User: The target is an HTH LytTR-type domain-containing protein from an unclassified Flavihumibacter, possibly just one domain of it.

Target sequence: MVTEELLIRNGKKWVVVPQTQIKYIVSENKLCKVVTATHEYLLSTPLQVLEADLPGHVFIKVHRSCIVAWSSITAITDSAIFIDKLELPVSRKILMDIKNRYQKKYY

Starting nanobody: QVQLVESGGGLVQAGGSLRLSCTASGRTDGIIQNAWFRQAPGKEREFLATVGVLSGITYYMDSVKGRFTISRDKGKNTVYLQMDSLKPEDTAVYYCTALRFASSMTRYWGQGTQVTVSS

The predicted pose of the binder on its target:
């Protein structure tokens, strides 16, 4: 599969960030922070623009300030999702939507 | 907006123990995670342990698992790092952090506290 990439200005250079490396994107002090396993990138692009540009089958907006990659969710509780070590509180509606994607696969 | 003050650092002999404390003040509503990092001279900052504010679930890096314990006092906005079986390689400045999630997600850092482990 050809992965789509973001081209992000980072200092004096442009950095290519594959969408498959992105764990989550959050608002931070009127900027967006794109978080991967190895790096964090600050963008002046509004979260709403990123939400519109990113594919919904790969990413889910879980909070007005946060978009997560489906593949980065590692655990779910009654009130939160986990992205590795990050426990992120989410609404009951969002939890139900997330749980419905995994549907009955308990082992 | 969030101030973190560490305490409890100092000099200890190898095999000894220390308990670090970190108290948060300011806009502490919305803190979802506390974590400890350390930085030894000439090395990059190293993540050590985290605790979720909502669940209390903890996670530890292998280098400290079984020796260090992170915990929170729910009533005091205080997080602790109990460090047992200390080794000279644990010598570092230890930093407390809080991750606050509200209209944005921001990690706040304390000033750090020195831990020195002598052989």

How does this design sit?

Model: All structures and binding effects here come from computation rather than experiment, and numbering is sequential along each chain. The binder's CDR3 lies across the target's V26 to E28, H63, S65 and C66, reaching L86, L88 and P89. CDR1, CDR2 and framework residue F47 gather around the target's F82, K85, E87 and P89.

User: What happens with L54Y and F101L? The binder's L54 touches the target's E87, and F101 touches H63, C66, L88 and P89.

Model: Predicted binding is about the same, so the starting design stays. Y54 moves to the target's P89, while the smaller L101 keeps only H63. The two replacements could be neutral or could offset each other.

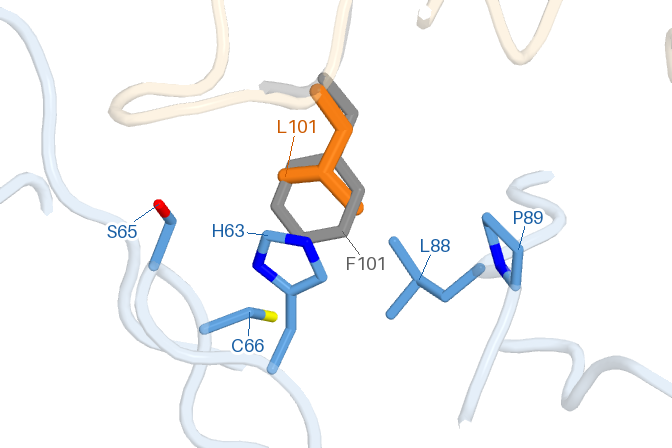
F101L beside the target's H63, C66, L88 and P89, with the old side chain gray, the new one orange and target residues blue. Throughout, dashed lines are the polar contacts of just the one model drawn; the text goes by what most predictions agree on, which may be fewer bonds.

User: And L54N with I57M? In CDR2, L54 meets the target's E87 and I57 meets F82.

Model: This mutant ranks worse and is dropped. Its placement is too uncertain to read contacts from, though polar asparagine may be a poor substitute for a hydrophobic residue here.

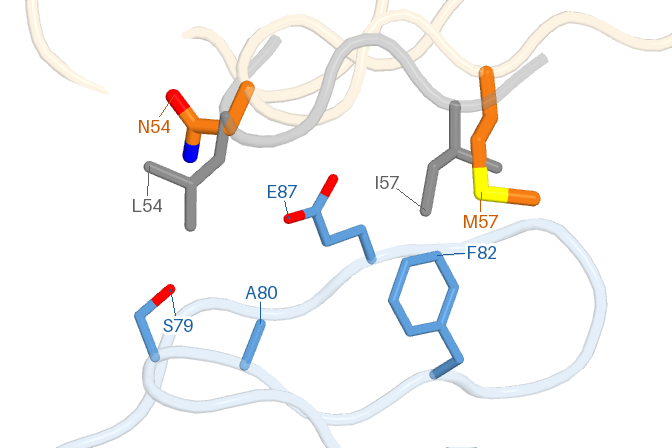
L54N and I57M near the target's F82 and E87.

User: What about F101M, replacing the ring that lies against the target's H63, C66, L88 and P89?

Model: Predicted binding is stronger, making this the best design so far. M101 keeps H63 and P89. The binder's S104 gains a hydrogen bond to the target's N29 backbone, while S103 loses its backbone bond to S65. Flexible methionine may let the loop settle more comfortably.

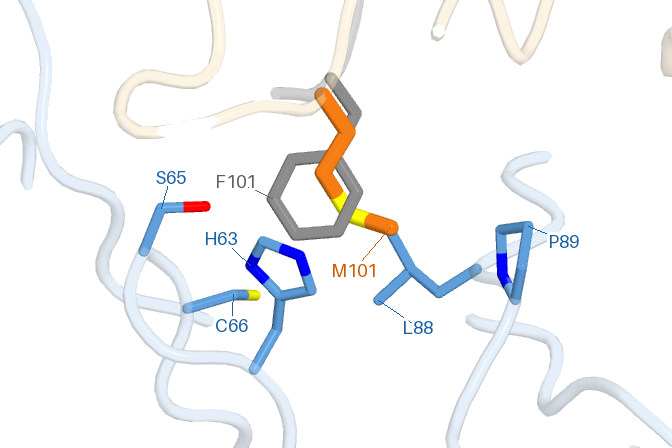
F101M with the target's H63, C66, L88 and P89.

User: The binder's M105 now touches the target's V26, L86 and L88, and bonds backbone to backbone with S27. What does M105F do?

Model: It brings a predicted gain and is carried forward. F105 gives up L86 but keeps V26, L88 and the S27 bond. A broad, rigid ring probably fills this hydrophobic patch better.

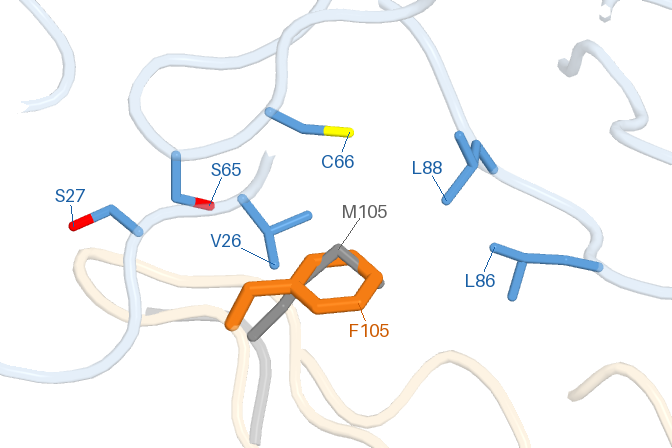
M105F among the target's V26, S27, L86 and L88.

User: In CDR1, I32 rests against the target's P89. How does I32L fare?

Model: It ranks far worse and is discarded. L32 still reaches P89, but the binder's L54, which had come to touch that proline too, loses it. Isoleucine's branch near the backbone may help arrange this corner.

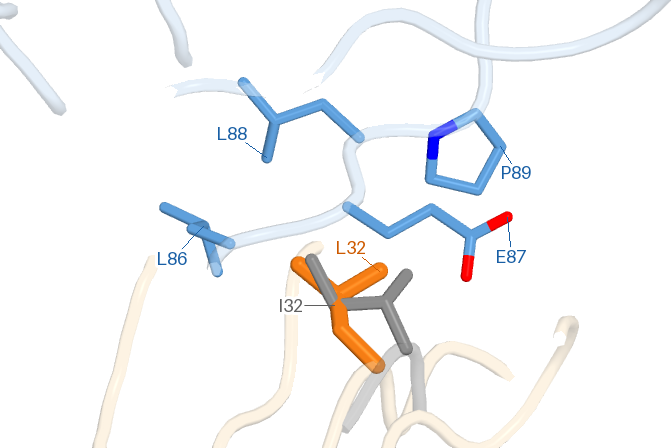
I32L beside the target's L88 and P89.

User: What about G52P with S103D? G52 only grazes the target's E87, and S103 brushes S27, R64 and S65.

Model: The pair ranks better and becomes the best design so far. P52 settles against E87 and D103 forms a salt bridge with R64, though the binder's I57 leaves F82. A stiffer CDR2 and the charge pairing are both plausible causes.

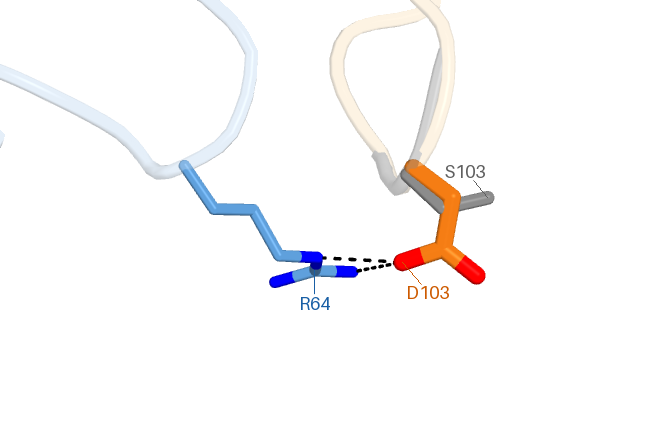
S103D and the target's R64.

User: The binder's S55 hydrogen-bonds to the target's E87. What follows from S55H?

Model: A large predicted loss, so serine stays. The mutant has no reliable placement on the target. Histidine may be too bulky to bond where the small hydroxyl does.

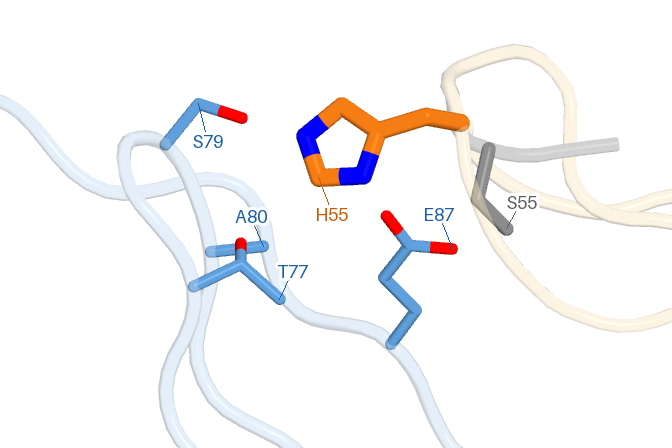
S55H laid onto the earlier design's pose, near the target's S79, A80 and E87.

User: And T106V, where the binder's threonine hardly reaches the target's E28 and N29?

Model: Predicted binding is essentially unchanged, and the replacement is not kept. V106 lies against E28, but trading a hydroxyl for a methyl seems to add little by itself.

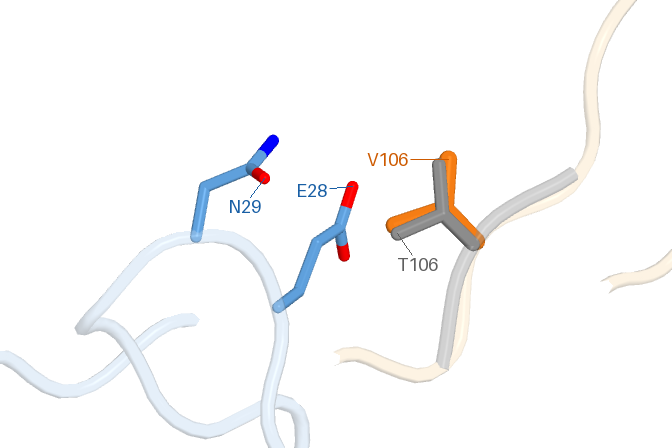
T106V beside the target's E28 and N29.

User: The binder's S104 bonds to the backbone of the target's N29. How does S104D do?

Model: Predicted binding is much weaker, so S104 remains. No dependable pose emerges. Aspartate may disrupt that bond and bring negative charge too near the target's E28.

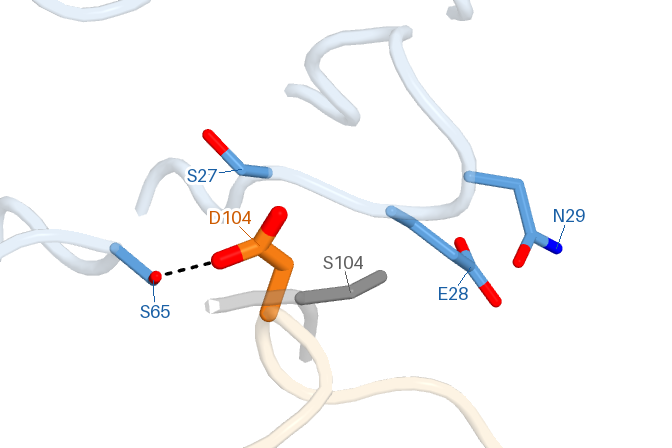
S104D near the target's S27, E28 and N29.

User: What does D103P do, at the residue forming a salt bridge with the target's R64?

Model: It ranks far worse and is set aside. P103 merely skims S65, and the salt bridge is gone. The loop also rearranges: the binder's M101 trades P89 for L88 and takes over a backbone bond to S65 from A102. Both the missing charge and proline's backbone constraint probably matter.

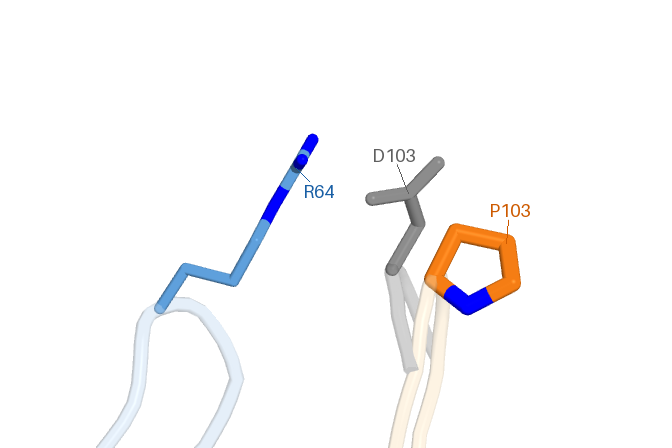
D103P and the target's R64.

User: What about T106V together with R107E? T106 brushes the target's E28 and N29, and R107 has no lasting contact.

Model: This gives a predicted gain and is the new best design so far. V106 meets E28, while E107 has no stable partner either. The binder's Q33 gains contact with L86 and hydrogen bonds to the K85 and E87 backbone. Since T106V alone was neutral, R107E appears to matter, alone or with valine, but its contacts don't explain how.

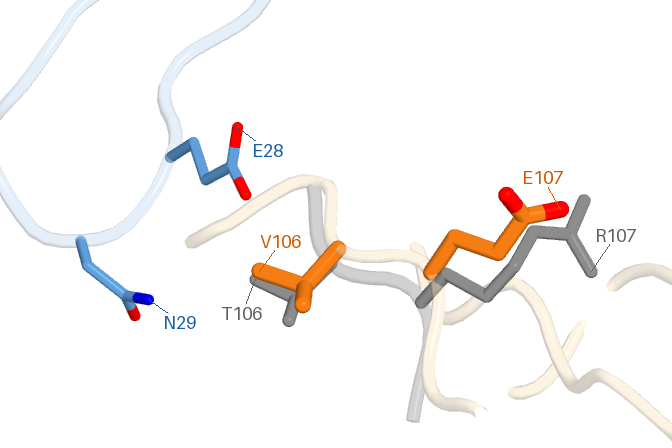
T106V and R107E, with the target's E28 and N29.

User: How about I32M, replacing the isoleucine against the target's P89?

Model: Predicted binding is weaker, so isoleucine stays. M32 touches L88 as well as P89, yet the added reach doesn't pay. As with leucine, the missing branch near the backbone may be the cost.

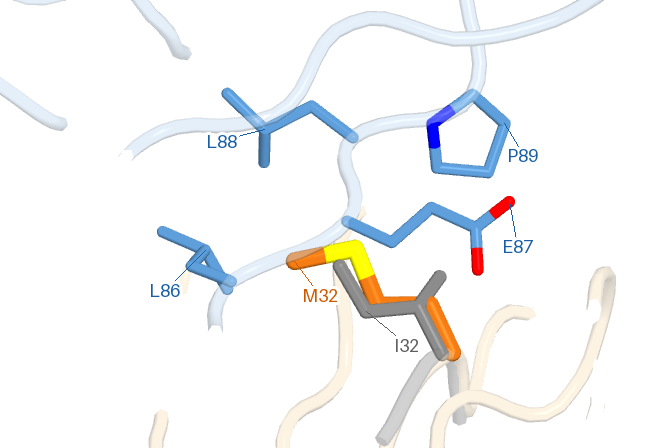
I32M beside the target's L88 and P89.

User: And Y59W with F105L? Y59 lies along the target's K85, while F105 now covers V26, C66 and L88 and bonds to the S27 backbone.

Model: The mutant ranks worse and is not kept. W59 still meets K85. L105 holds V26 and the backbone bond but loses C66 and L88. An underfilled patch is a likely cause, although tryptophan could contribute.

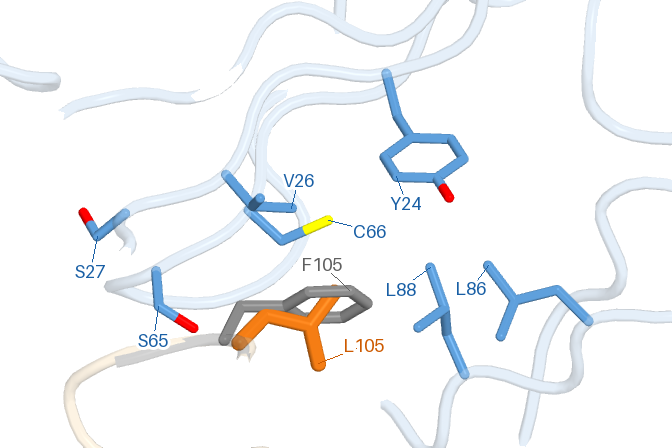
F105L among the target's V26, S27, C66 and L88.

User: The binder's M101 touches the target's H63 and P89. What does M101F do in this setting?

Model: It gives a predicted loss, so methionine stays. F101 touches H63, C66 and L88 but not P89. The binder's F105 loses C66, and A102 loses its bond to S65. The two rings may compete for space, though methionine also ranked better before F105 arrived.

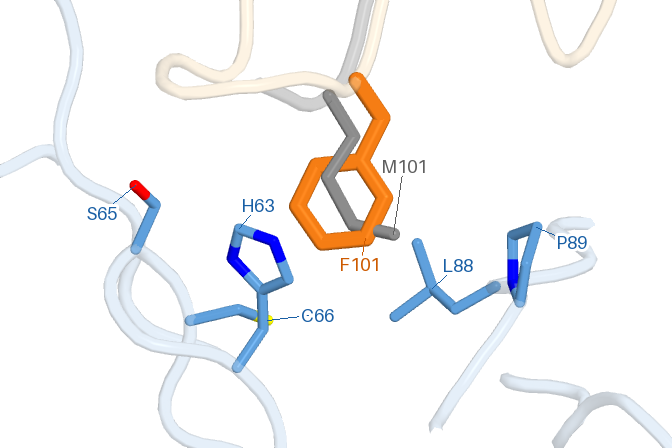
M101F with the target's H63, C66, L88 and P89.

User: What about P52G with V106T? P52 rests on the target's E87, and V106 on E28.

Model: Predicted binding is far weaker, and both are dropped. Each new residue makes only glancing contact. The binder's I57 regains F82, but Q33 loses its E87 bond and T50 leaves K85. Glycine may loosen CDR2, though the threonine's share is unknown.

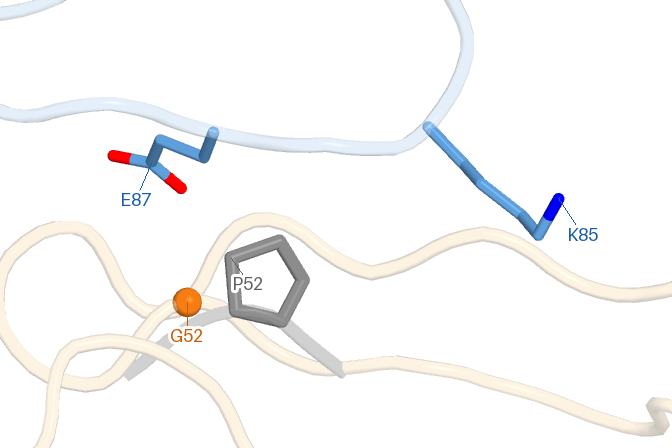
P52G near the target's K85 and E87.

User: And P52G with S104G, replacing the residues that touch the target's E87 and bond to its N29 backbone?

Model: This ranks far worse, leaving the best design so far unchanged. G52 hardly reaches E87, and G104 brushes S27 and S65 without the N29 bond. The binder's Q33 again loses E87, and F105 trades C66 for L86. Added flexibility in either loop could be responsible.

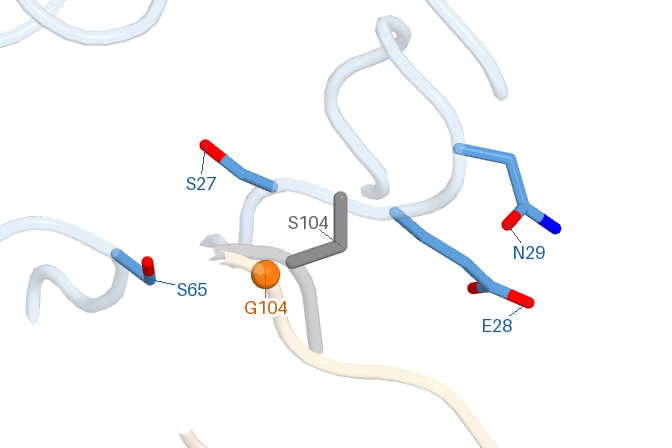
S104G near the target's S27, N29 and S65.

User: What happens with P52Y and A102R? P52 touches the target's E87, and A102's backbone bonds to S65.

Model: There is a large predicted loss, so neither is kept. Y52 spreads over F82, K85, L86 and E87 and bonds to the K85 backbone, but the binder's Q33 loses E87 and T50 loses K85. R102 keeps the S65 bond while placing positive charge near the target's R64. Crowding, repulsion or both may outweigh the new contacts.

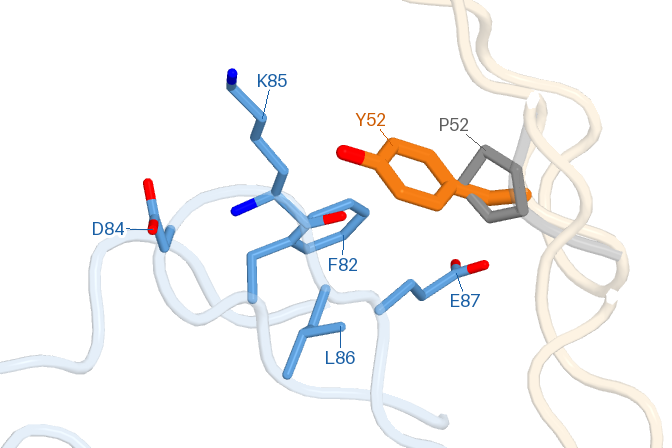
P52Y among the target's F82, K85, L86 and E87.

User: Which design is best overall?

Model: The one carrying G52P, F101M, S103D, M105F, T106V and R107E. It ranks far better than the start, with a confidently predicted interface.

Final sequence: QVQLVESGGGLVQAGGSLRLSCTASGRTDGIIQNAWFRQAPGKEREFLATVPVLSGITYYMDSVKGRFTISRDKGKNTVYLQMDSLKPEDTAVYYCTALRMADSFVEYWGQGTQVTVSS

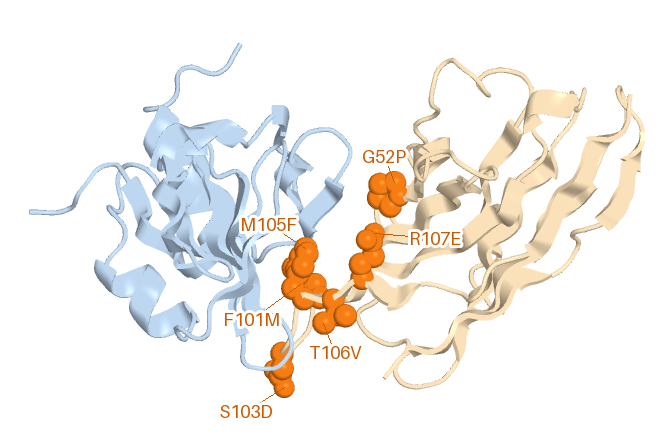
The final complex, with the target pale blue, the binder pale orange and side chains that differ from the start as orange spheres.

User: So what does this target want from a binder?

Model: In CDR3, the predictions favor flexible methionine at 101 against the target's H63 and P89, aspartate at 103 facing R64, and serine at 104 bonding to the N29 backbone. They favor phenylalanine at 105, covering V26, C66 and L88 while its backbone pairs with S27. Valine at 106 and glutamate at 107 are favored as a pair, for unclear reasons.

Along the target's K85 to P89 strand, they favor isoleucine at binder position 32 and a small hydroxyl at 55 for E87. Proline at 52 looks useful, though it was never changed alone. The binder's Q33 bonds to this strand's backbone, while F47, T50 and Y59 surround K85.

The predictions argue against leucine or methionine at 32, histidine at 55, phenylalanine at 101, proline at 103 and aspartate at 104. With less certainty, since these came in pairs, they also disfavor glycine at 52 or 104, tyrosine at 52, leucine at 105 and positive charge beside the target's R64.